The target is a SAM-dependent methyltransferase from Propionibacteriaceae, and the sequence used here may represent one domain of it. Its site is a largely helical surface where acidic side chains lie beside hydrophobic and small polar ones. The binder is an antibody Fv. All structures and outcomes below are computed by a structure prediction model rather than measured, and real binding may differ.

Target sequence: MSAQRAAAQCWQAIAAVLTGERPEPPARPDWRADSVADWLVSLGWDRQALGERRRHCQQERLVWPDRLPDDLASGLEFARYSALLAEVRRLLGVDGLPSAIHHGPRIIGPAEERLLREVPPHSVQS

Starting design: VH: QVQLQQSGPELVKPGASVKISCKASGYTSTSDNMNWVKQRPGQGLEWIGRIFFKSGFTNYSEKFKGKATLTADKSSSTAYMHLSSLTSVDSAVYFCARSGENLGPRYPMEYWGQGTSVTVSS VL: DILLTQSPAILSVSPGERVSLSCRASQSVSKYLHWYQQRTNGSPRPLIKYATTLESGIPSRFSGSGSGTDFTLNINSVESEDIADYFCQQASSQYLTFGAGTKLELK

Predicted starting complex, target first:
């Protein structure tokens, strides 16, 4: 698979899990999160629209980001895809609550503290 | 507020190229985009394309692919449009325009430059 | 792509008249239709966004209506300063288009 085809598959996979749609990527996709984010914004998927989709999925008890379709998962460079997706979500303000467990120790704020208290303590014993 | 200042008028010969600039002032976000619009005398408005300052990502109207090339310098908040292989149908006023914030195509073009007249004469 | 058809092409009016300018899309653009005014030798300025929302600083005599494919710009009592070209613009996709415009002129 050519480098451009691999990037295009990754762009399409990111769009699929965030939007539920499979728009055609541009002819020369790169591996920069800024480029993917600006592409999604150009399609109408800005911070507000993605935020609305996320809330809708939460209300309907649907998984979001969506499950990656099997045909897009086939041959996907998962490490690059995962890193790119995480950064795109951060750029568009739709990254989830930090999974604090996979981040190093840090000073946590009042909102994060309330969230941690709501999770059963025994499941986060580490 | 946001102001868009375009480069001055251009008088060029057929076959030449021109590069028009559009400098934004009062603007602080690198996540914005700049649209370009053509208006021939006595004609309506035609959207040429857009460029995002942060990534350099572009969208082009199909009619202007191969004619227009958009670039941007985010450090100076300046967008550029290069028009190639000019003919008489390229004689027009060209505007830059943008929305007020880091917003996609759904939002109106709130701010417009003063226009740059390009005249192609033999 | 999405064609916007504005009618009439030219509308001659006297001050005080109520006028309606039409914009019809070749496919649905939902609410993503904007109206602009362009006076002679001027740059376009936004009037109405999202079909119905008046831009800041625009007089209340202007209003917009419609959704989907059929849109209208109304001026309920034309003033001489309203003599201009009026364009609709769709923003339902990454590719923007304008209507050909309606020229509003004095009788």
């Amino acid at each position: 698979m050519s480098a451009q085809r691999a990037a295009a598959q990754c762009w399409q996979a990111i769009a699929a899990v965030l939007t539920g749609e499979r728009p055609e990527p541009p002819a020369r996709p790169d591996w920069r999160a800024d480029s993917v984010a600006d592409w999604l914004v150009s399609l109408g998927w800005d911070r507000q629209a993605l935020g609305e989709r996320r809330r809708h999925c939460q209300q309907e008890r649907l998984v979001w980001p969506d499950r990656l379709p099997d045909d897009l998962a086939s041959g996907l460079e998962f490490a690059r895809y995962s890193a790119l997706l995480a950064e795109v979500r951060r750029l568009l303000g739709v990254d989830g609550l930090p999974s604090a467990i996979h981040h190093g120790p840090r000073i946590i704020g009042p909102a994060e503290e309330r969230l941690l208290r709501e999770v059963p303590p025994h499941s986060v014993q580490s | 507020q946001v102001q868009l200042q375009q480069s001055g008028p251009e008088l060029v010969k057929p076959g030449a190229s021109v590069k028009i600039s559009c400098k934004a002032s009062g603007y602080t976000s690198t996540s914005d985009n700049m649209n370009w619009v053509k208006q021939r005398p006595g004609q309506g408005l035609e959207w040429i394309g857009r460029i995002f300052f942060k990534s350099g990502f572009t969208n082009y109207s199909e009619k202007f692919k191969g004619k227009a090339t958009l670039t941007a310098d985010k450090s100076s908040s300046t967008a550029y449009m290069h028009l190639s292989s000019l003919t008489s149908v390229d004689s027009a006023v060209y505007f830059c325009a943008r929305s007020g914030e880091n917003l996609g195509p759904r939002y109106p073009m709130e701010y417009w430059g003063q226009g740059t007249s390009v005249t192609v004469s033999s | 792509d999405i064609l916007l058809t504005q009618s009439p092409a030219i509308l001659s009016v006297s001050p005080g008249e109520r006028v309606s300018l039409s914009c019809r899309a070749s496919q649905s653009v939902s609410k993503y239709l904007h109206w602009y005014q362009q006076r002679t030798n001027g740059s376009p300025r936004p009037l109405i966004k999202y079909a119905t929302t008046l831009e800041s600083g625009i007089p209340s005599r202007f209003s917009g209506s419609g959704s989907g494919t059929d849109f209208t710009l109304n001026i309920n009592s034309v003033e001489s300063e309203d003599i201009a070209d009026y364009f609709c613009q769709q923003a339902s996709s990454q590719y923007l288009t304008f209507g050909a415009g309606t020229k509003l002129e004095l009788k």

Binder residues carry the prefix H: or L: for the heavy or light chain, target residues carry none, and numbering is sequential along each chain. Initially, CDR-H2 supplies most of the interface, lying against the helix that bears D34, D38, V41 and S42. Each round modifies the parent, meaning the best design so far, and is judged against it.

Round 1 introduces H:S55D/H:G104V. In the parent, H:S55 rests against D34, S35 and D38 and hydrogen bonds with R32 and D38, while H:G104 in CDR-H3 grazes V41 and D46. The pair is predicted to be deleterious and is dropped. The Fv docks differently, with H:D55 forming a salt bridge to R53 and H:V104 meeting P23. A carboxylate is probably unwelcome beside D34 and D38, although the valine may also contribute.

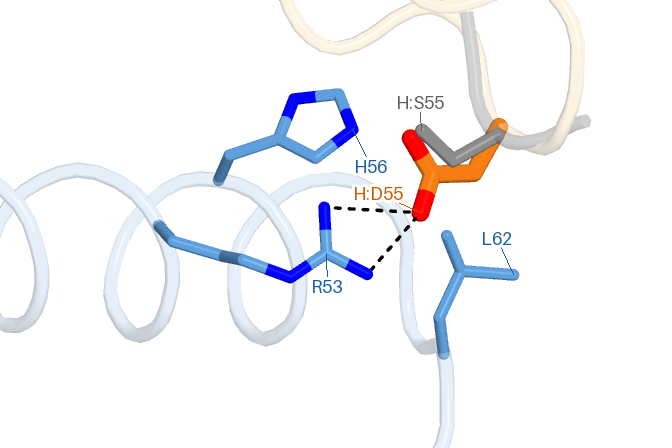
H:S55D with the old binder laid onto the new pose, showing the old side chain in gray, the new one in orange, and target residues R53, H56 and L62 in blue. Throughout, dashed lines are the polar contacts of just the one model drawn; a bond that most other predictions lack is treated as absent in the text.

In round 2, H:S55E/L:S30N replaces the same D38-bonded serine along with a CDR-L1 serine that has no stable contact. This variant underperforms severely in silico. The model cannot place it reliably, so no new contacts can be assigned, but repulsion from the target's aspartates is again plausible.

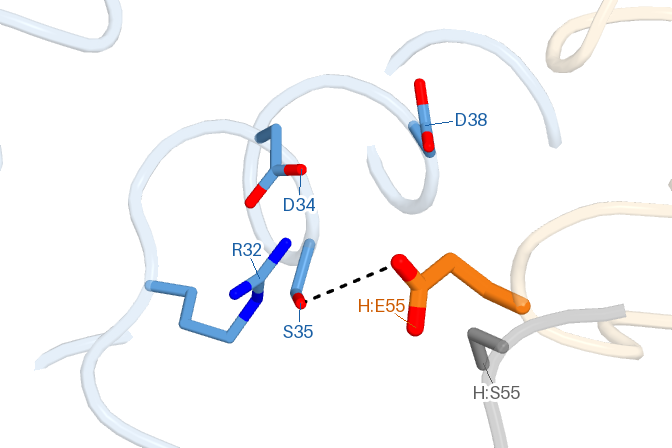
H:S55E with target residues R32, D34, S35 and D38.

Round 3 tests H:S55G/H:F57L, removing the serine side chain and a ring that lies against P26, D38, W39 and S42. The combination is expected to hurt. In an altered pose, both new residues make backbone hydrogen bonds with H56, and H:L57 also contacts R53. Leucine may cover the original patch less well than a broad aromatic ring, though the substitutions are not tested separately.

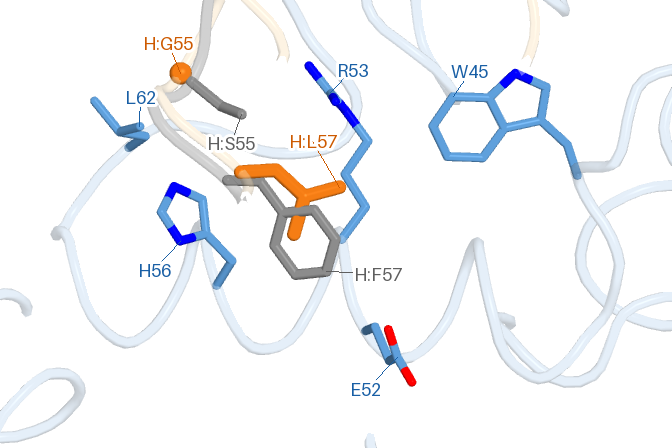
H:S55G/H:F57L with target residues W45, E52, R53, H56 and L62.

Round 4 alters CDR-H3 through H:G104V/H:R106N. The glycine lightly touches V41 and D46, as the arginine does G44 and A49. Binding is predicted to diminish sharply, and no dependable pose emerges. Such marginal contacts do not explain the loss; a branched valine may distort the loop, or the positive charge may matter near an acidic surface.

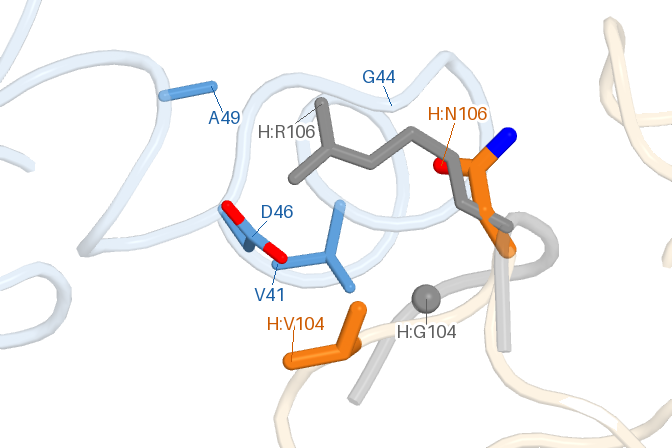
H:G104V/H:R106N laid onto the parent's pose, with target residues V41, G44, D46 and A49.

In round 5, H:K54V/H:Y107G replaces a lysine salt-bridged to D34 and a tyrosine hydrogen-bonded to Q48. The variant underperforms the parent in silico. H:V54 still touches D34 in a shifted pose, but H:G107 makes no lasting contact. Losing these polar interactions probably outweighs gains elsewhere, such as H:F57 reaching W11.

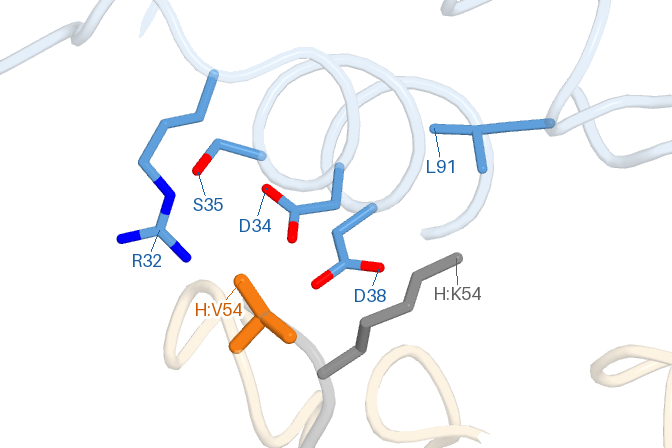
H:K54V with target residues R32, D34, S35, D38 and L91.

Round 6 examines H:F52K/H:P105Y. H:F52 covers D38, V41 and S42, and H:P105 also meets S42. These substitutions are expected to hurt, so the starting design remains the parent. The Fv relocates, with H:K52 forming a salt bridge to E21 and H:Y105 lying against G20 and E21. Lysine is probably a poor replacement for a ring over V41, while the tyrosine may reshape CDR-H3.

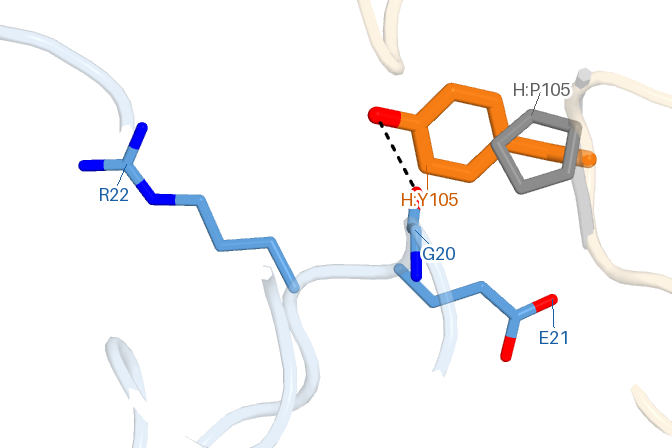
H:P105Y with target residues G20, E21 and R22.

Round 7 introduces H:K54Y/H:L103W, exchanging the lysine paired with D34 and a leucine that only brushes V41. Together they are predicted to boost binding, and the variant becomes the parent. In a shifted pose, H:Y54 lies against R32 and D34 and hydrogen bonds to R32. H:W103 spreads over A37, V41, L91 and L92, hydrogen bonds to D38, and pairs its backbone with that of R47. H:F57 also reaches W11, and H:N59 bonds to the S42 backbone. The large indole plausibly fills a hydrophobic patch that leucine scarcely reaches, although its contribution cannot be separated from the tyrosine's.

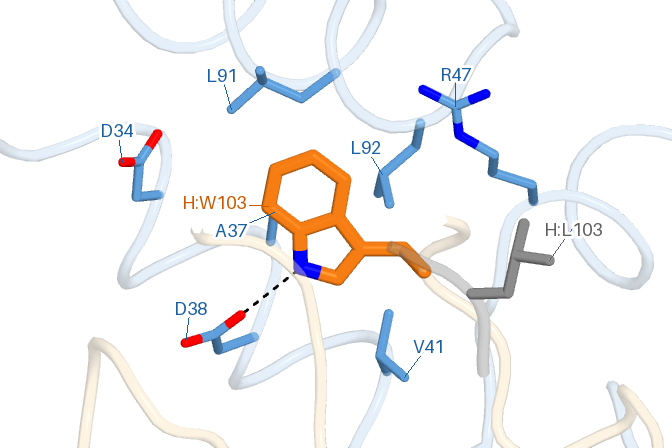
H:L103W with target residues including A37, V41, R47, L91 and L92.

In round 8, L:V29I/L:E55L changes two light-chain residues, neither in steady contact with the target. The variant outperforms the parent in silico and replaces it. The new residues also stay off the interface, but CDR-H3 adjusts. H:N102 bonds to R47 and H:Y107 engages D46 and the Q48 backbone, while H:W103 loses its D38 bond and L91 contact, and H:P105 leaves V41. An indirect effect on loop position or overall charge is possible, but the contacts give no clear explanation.

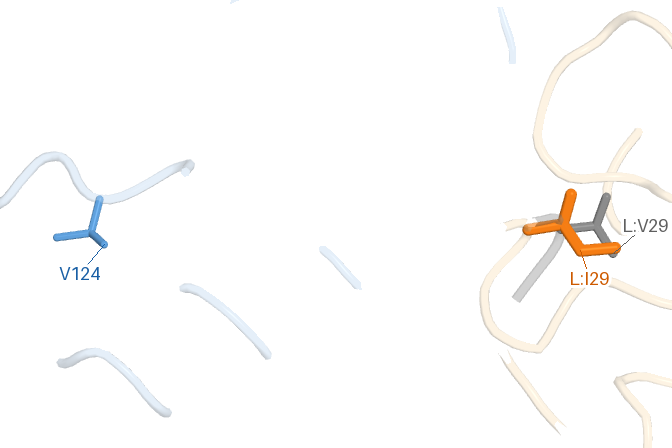
L:V29I with target residue V124.

Round 9 combines H:S31D/H:S55G/H:G104S/L:I29V, which includes a return to the original light-chain valine. H:S55 bonds to D38 through side chain and backbone, H:G104 skims V41 and D46, and the other two have no stable contact. The set is predicted to be beneficial and is carried forward. H:G55 retains the backbone bond, H:S104 lightly touches D46, R47 and Q48, and H:D31 and L:V29 remain unengaged. H:Y54 gains packing and a backbone hydrogen bond with D38, although the acidic H:D32 now lies near that aspartate and the bond from H:N102 to R47 disappears. Glycine may let CDR-H2 settle closer around D38, but no single substitution can be credited. Its acceptance here suggests that H:F57L is the greater liability in round 3.

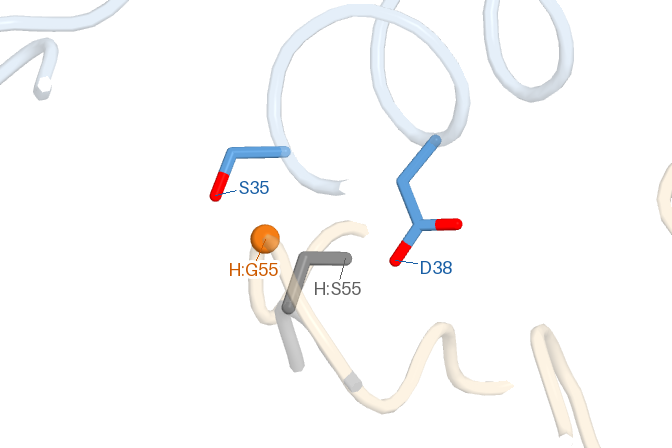
H:S55G with target residues S35 and D38.

Round 10 tests H:Y54R/H:W103Y. In this parent the tyrosine contacts D34 and D38, and the tryptophan spans D34, A37, D38, V41, R47, L91 and L92. The pair is predicted to be strongly deleterious. As the pose shifts, H:R54 forms a salt bridge with D38, but H:Y103 has no persistent contact. The new charge pairing apparently cannot make up for the lost aromatic packing.

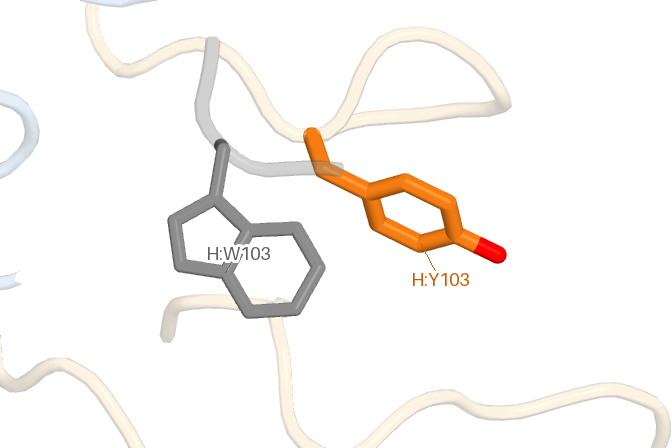
H:W103Y with the old binder laid onto the new pose and no target residue near enough to draw.

In round 11, H:Y54R/H:N102L/H:W103Y/H:S104G repeats those substitutions and adds two at residues that graze R47 or its neighbors. It too is expected to hurt greatly. H:R54 rests against D34 in a shifted pose, and none of the new CDR-H3 residues holds a contact. The flanking changes offer no rescue, consistent with a need for the indole itself.

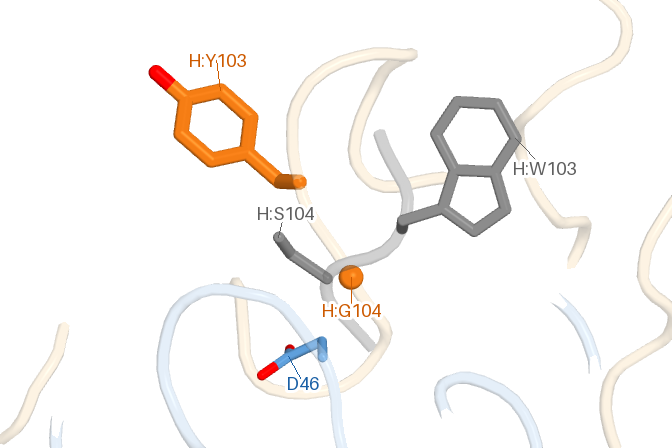
H:W103Y/H:S104G with target residue D46.

Round 12 introduces H:F53L/L:Y50D at aromatic residues in only glancing contact with D38 and Q48, respectively. A large drop in binding is predicted. Neither replacement engages the target, and in the shifted pose H:Y54 loses its backbone bond to D38 while H:F57 leaves W11. The original rings may support the contacting loops, and the added negative charge may also be unfavorable.

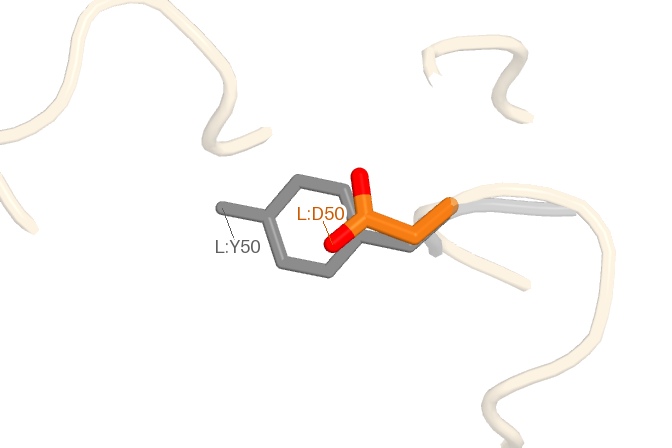
L:Y50D with the old binder laid onto the new pose and no target residue within drawing distance.

With H:F52I/H:N59K, round 13 replaces the ring over D38, V41 and S42 and the asparagine bonded to the S42 backbone. The variant underperforms by a wide margin in silico and has no reliable pose. Isoleucine lacks the ring's flat face and lysine is much longer than asparagine, so either could disturb the fit around S42.

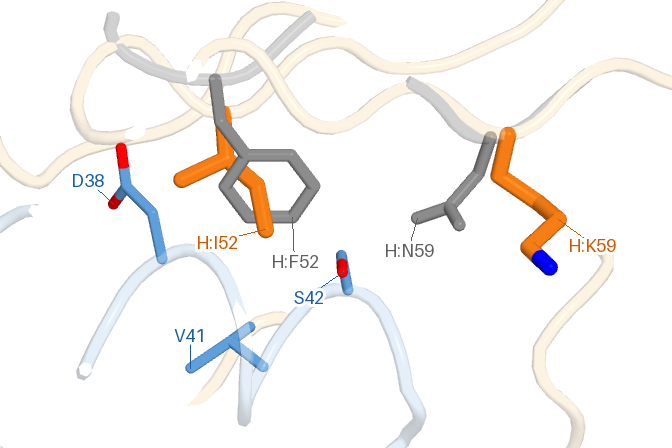
H:F52I/H:N59K laid onto the parent's pose, with target residues D38, V41 and S42.

Round 14 examines H:S104D/L:Q94E. The serine lies at the edge of D46, R47 and Q48, while the glutamine touches G44 and hydrogen bonds to the backbone of S42 and L43. The changes are predicted to diminish binding greatly, and the model settles on no clear pose. Glutamate cannot donate hydrogen bonds to backbone carbonyls as glutamine can, and H:D104 may be repelled by D46; either could account for the result.

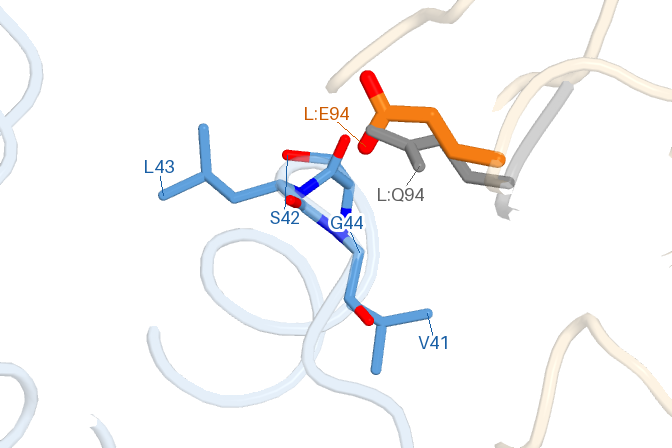
L:Q94E laid onto the parent's pose, with target residues V41, S42, L43 and G44.

In round 15, H:Y54S/H:F57Y alters the tyrosine against D34 and D38 and the phenylalanine against W11, P26, D38, W39 and S42. This pair is expected to hurt substantially. Both positions lose their former partners, with H:S54 just reaching Q48 and E52 and H:Y57 resting on Q48. Serine probably offers too little surface, and the added hydroxyl of H:Y57 may fit poorly near W11 and W39.

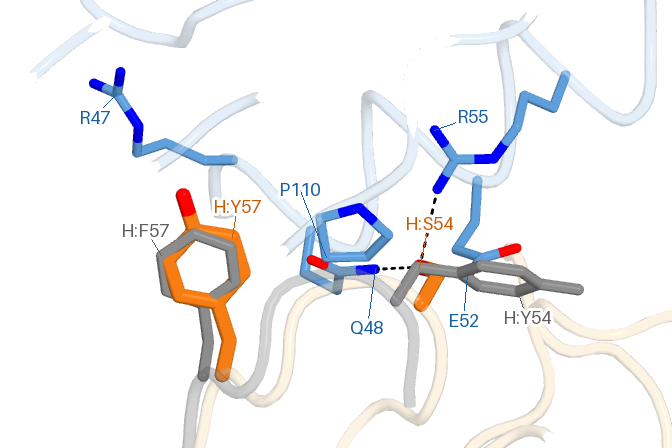
H:Y54S/H:F57Y with target residues R47, Q48, E52, R55 and P110.

Round 16 tests H:F52V/H:W103F. Both original rings contact D38 and V41, and the tryptophan extends to L91 and L92. The predicted effect is strongly deleterious, with no trustworthy placement of the Fv. Since both replacements are hydrophobic but smaller, size and shape appear to matter at one or both positions.

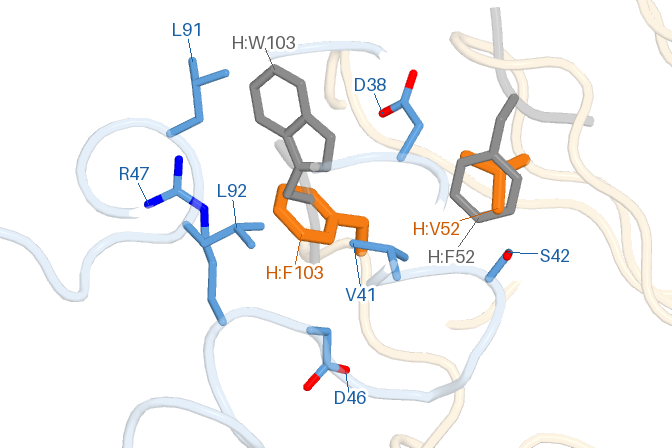
H:F52V/H:W103F with target residues including D38, V41, S42, L91 and L92.

Round 17 introduces H:F53V/H:Y54W/H:S104A/H:R106G. H:F53 and H:S104 make only faint contacts, and H:Y54 lies against D34 and D38. H:R106 now forms a salt bridge with D46, touches Q48 and bonds to the G44 backbone. The variant underperforms heavily in silico, and the parent is retained. No credible pose is obtained. Removal of the arginine is a plausible cause, though the other substitutions prevent a firm assignment.

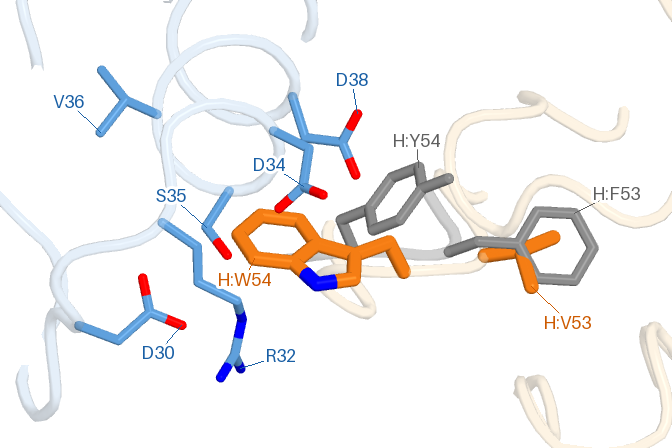
H:F53V/H:Y54W laid onto the parent's pose, with target residues including R32, D34, S35 and D38.

The best design is therefore that of round 9, which far outperforms the start in silico and has a confidently predicted interface. It carries H:S31D/H:K54Y/H:S55G/H:L103W/H:G104S/L:E55L.

Final design: VH: QVQLQQSGPELVKPGASVKISCKASGYTSTDDNMNWVKQRPGQGLEWIGRIFFYGGFTNYSEKFKGKATLTADKSSSTAYMHLSSLTSVDSAVYFCARSGENWSPRYPMEYWGQGTSVTVSS VL: DILLTQSPAILSVSPGERVSLSCRASQSVSKYLHWYQQRTNGSPRPLIKYATTLLSGIPSRFSGSGSGTDFTLNINSVESEDIADYFCQQASSQYLTFGAGTKLELK

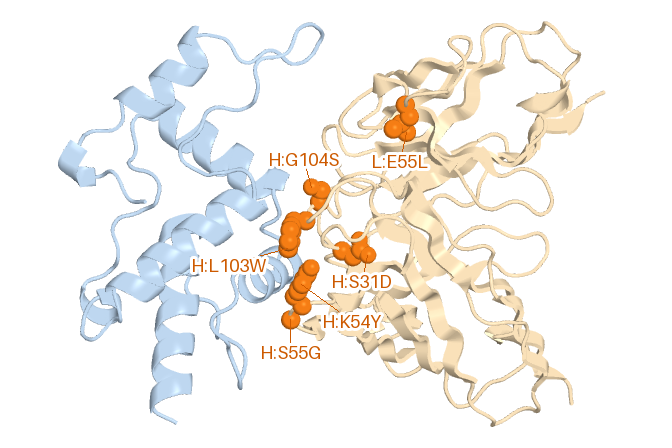
The final complex, with the target in pale blue, the binder in pale orange, and side chains that differ from the start as orange spheres.

For this target, the predictions favor aromatic packing around the helix bearing D38, V41 and S42. H:W103 reaches across to L91 and L92, H:F52 covers V41, H:F57 extends toward W11 and W39, and H:Y54 lies over D34 and D38. Small, uncharged residues appear to suit H:55 and H:104. Around this core, the favored design uses the amides of H:N59 and L:Q94 to hydrogen bond to the target backbone and L:Y32 to bond to E52, and it pairs H:R106 with D46 and H:E101 with R47.

The predictions disfavor variants that shrink the core aromatics, replace the neighboring rings H:F53 and L:Y50, remove H:R106, put valine at H:104, or place acids at H:55, H:104 or L:94. Because every round changes several residues, these preferences are inferences from combinations. They are best supported at H:F52 and H:W103, where different replacements repeatedly accompany weaker predicted binding.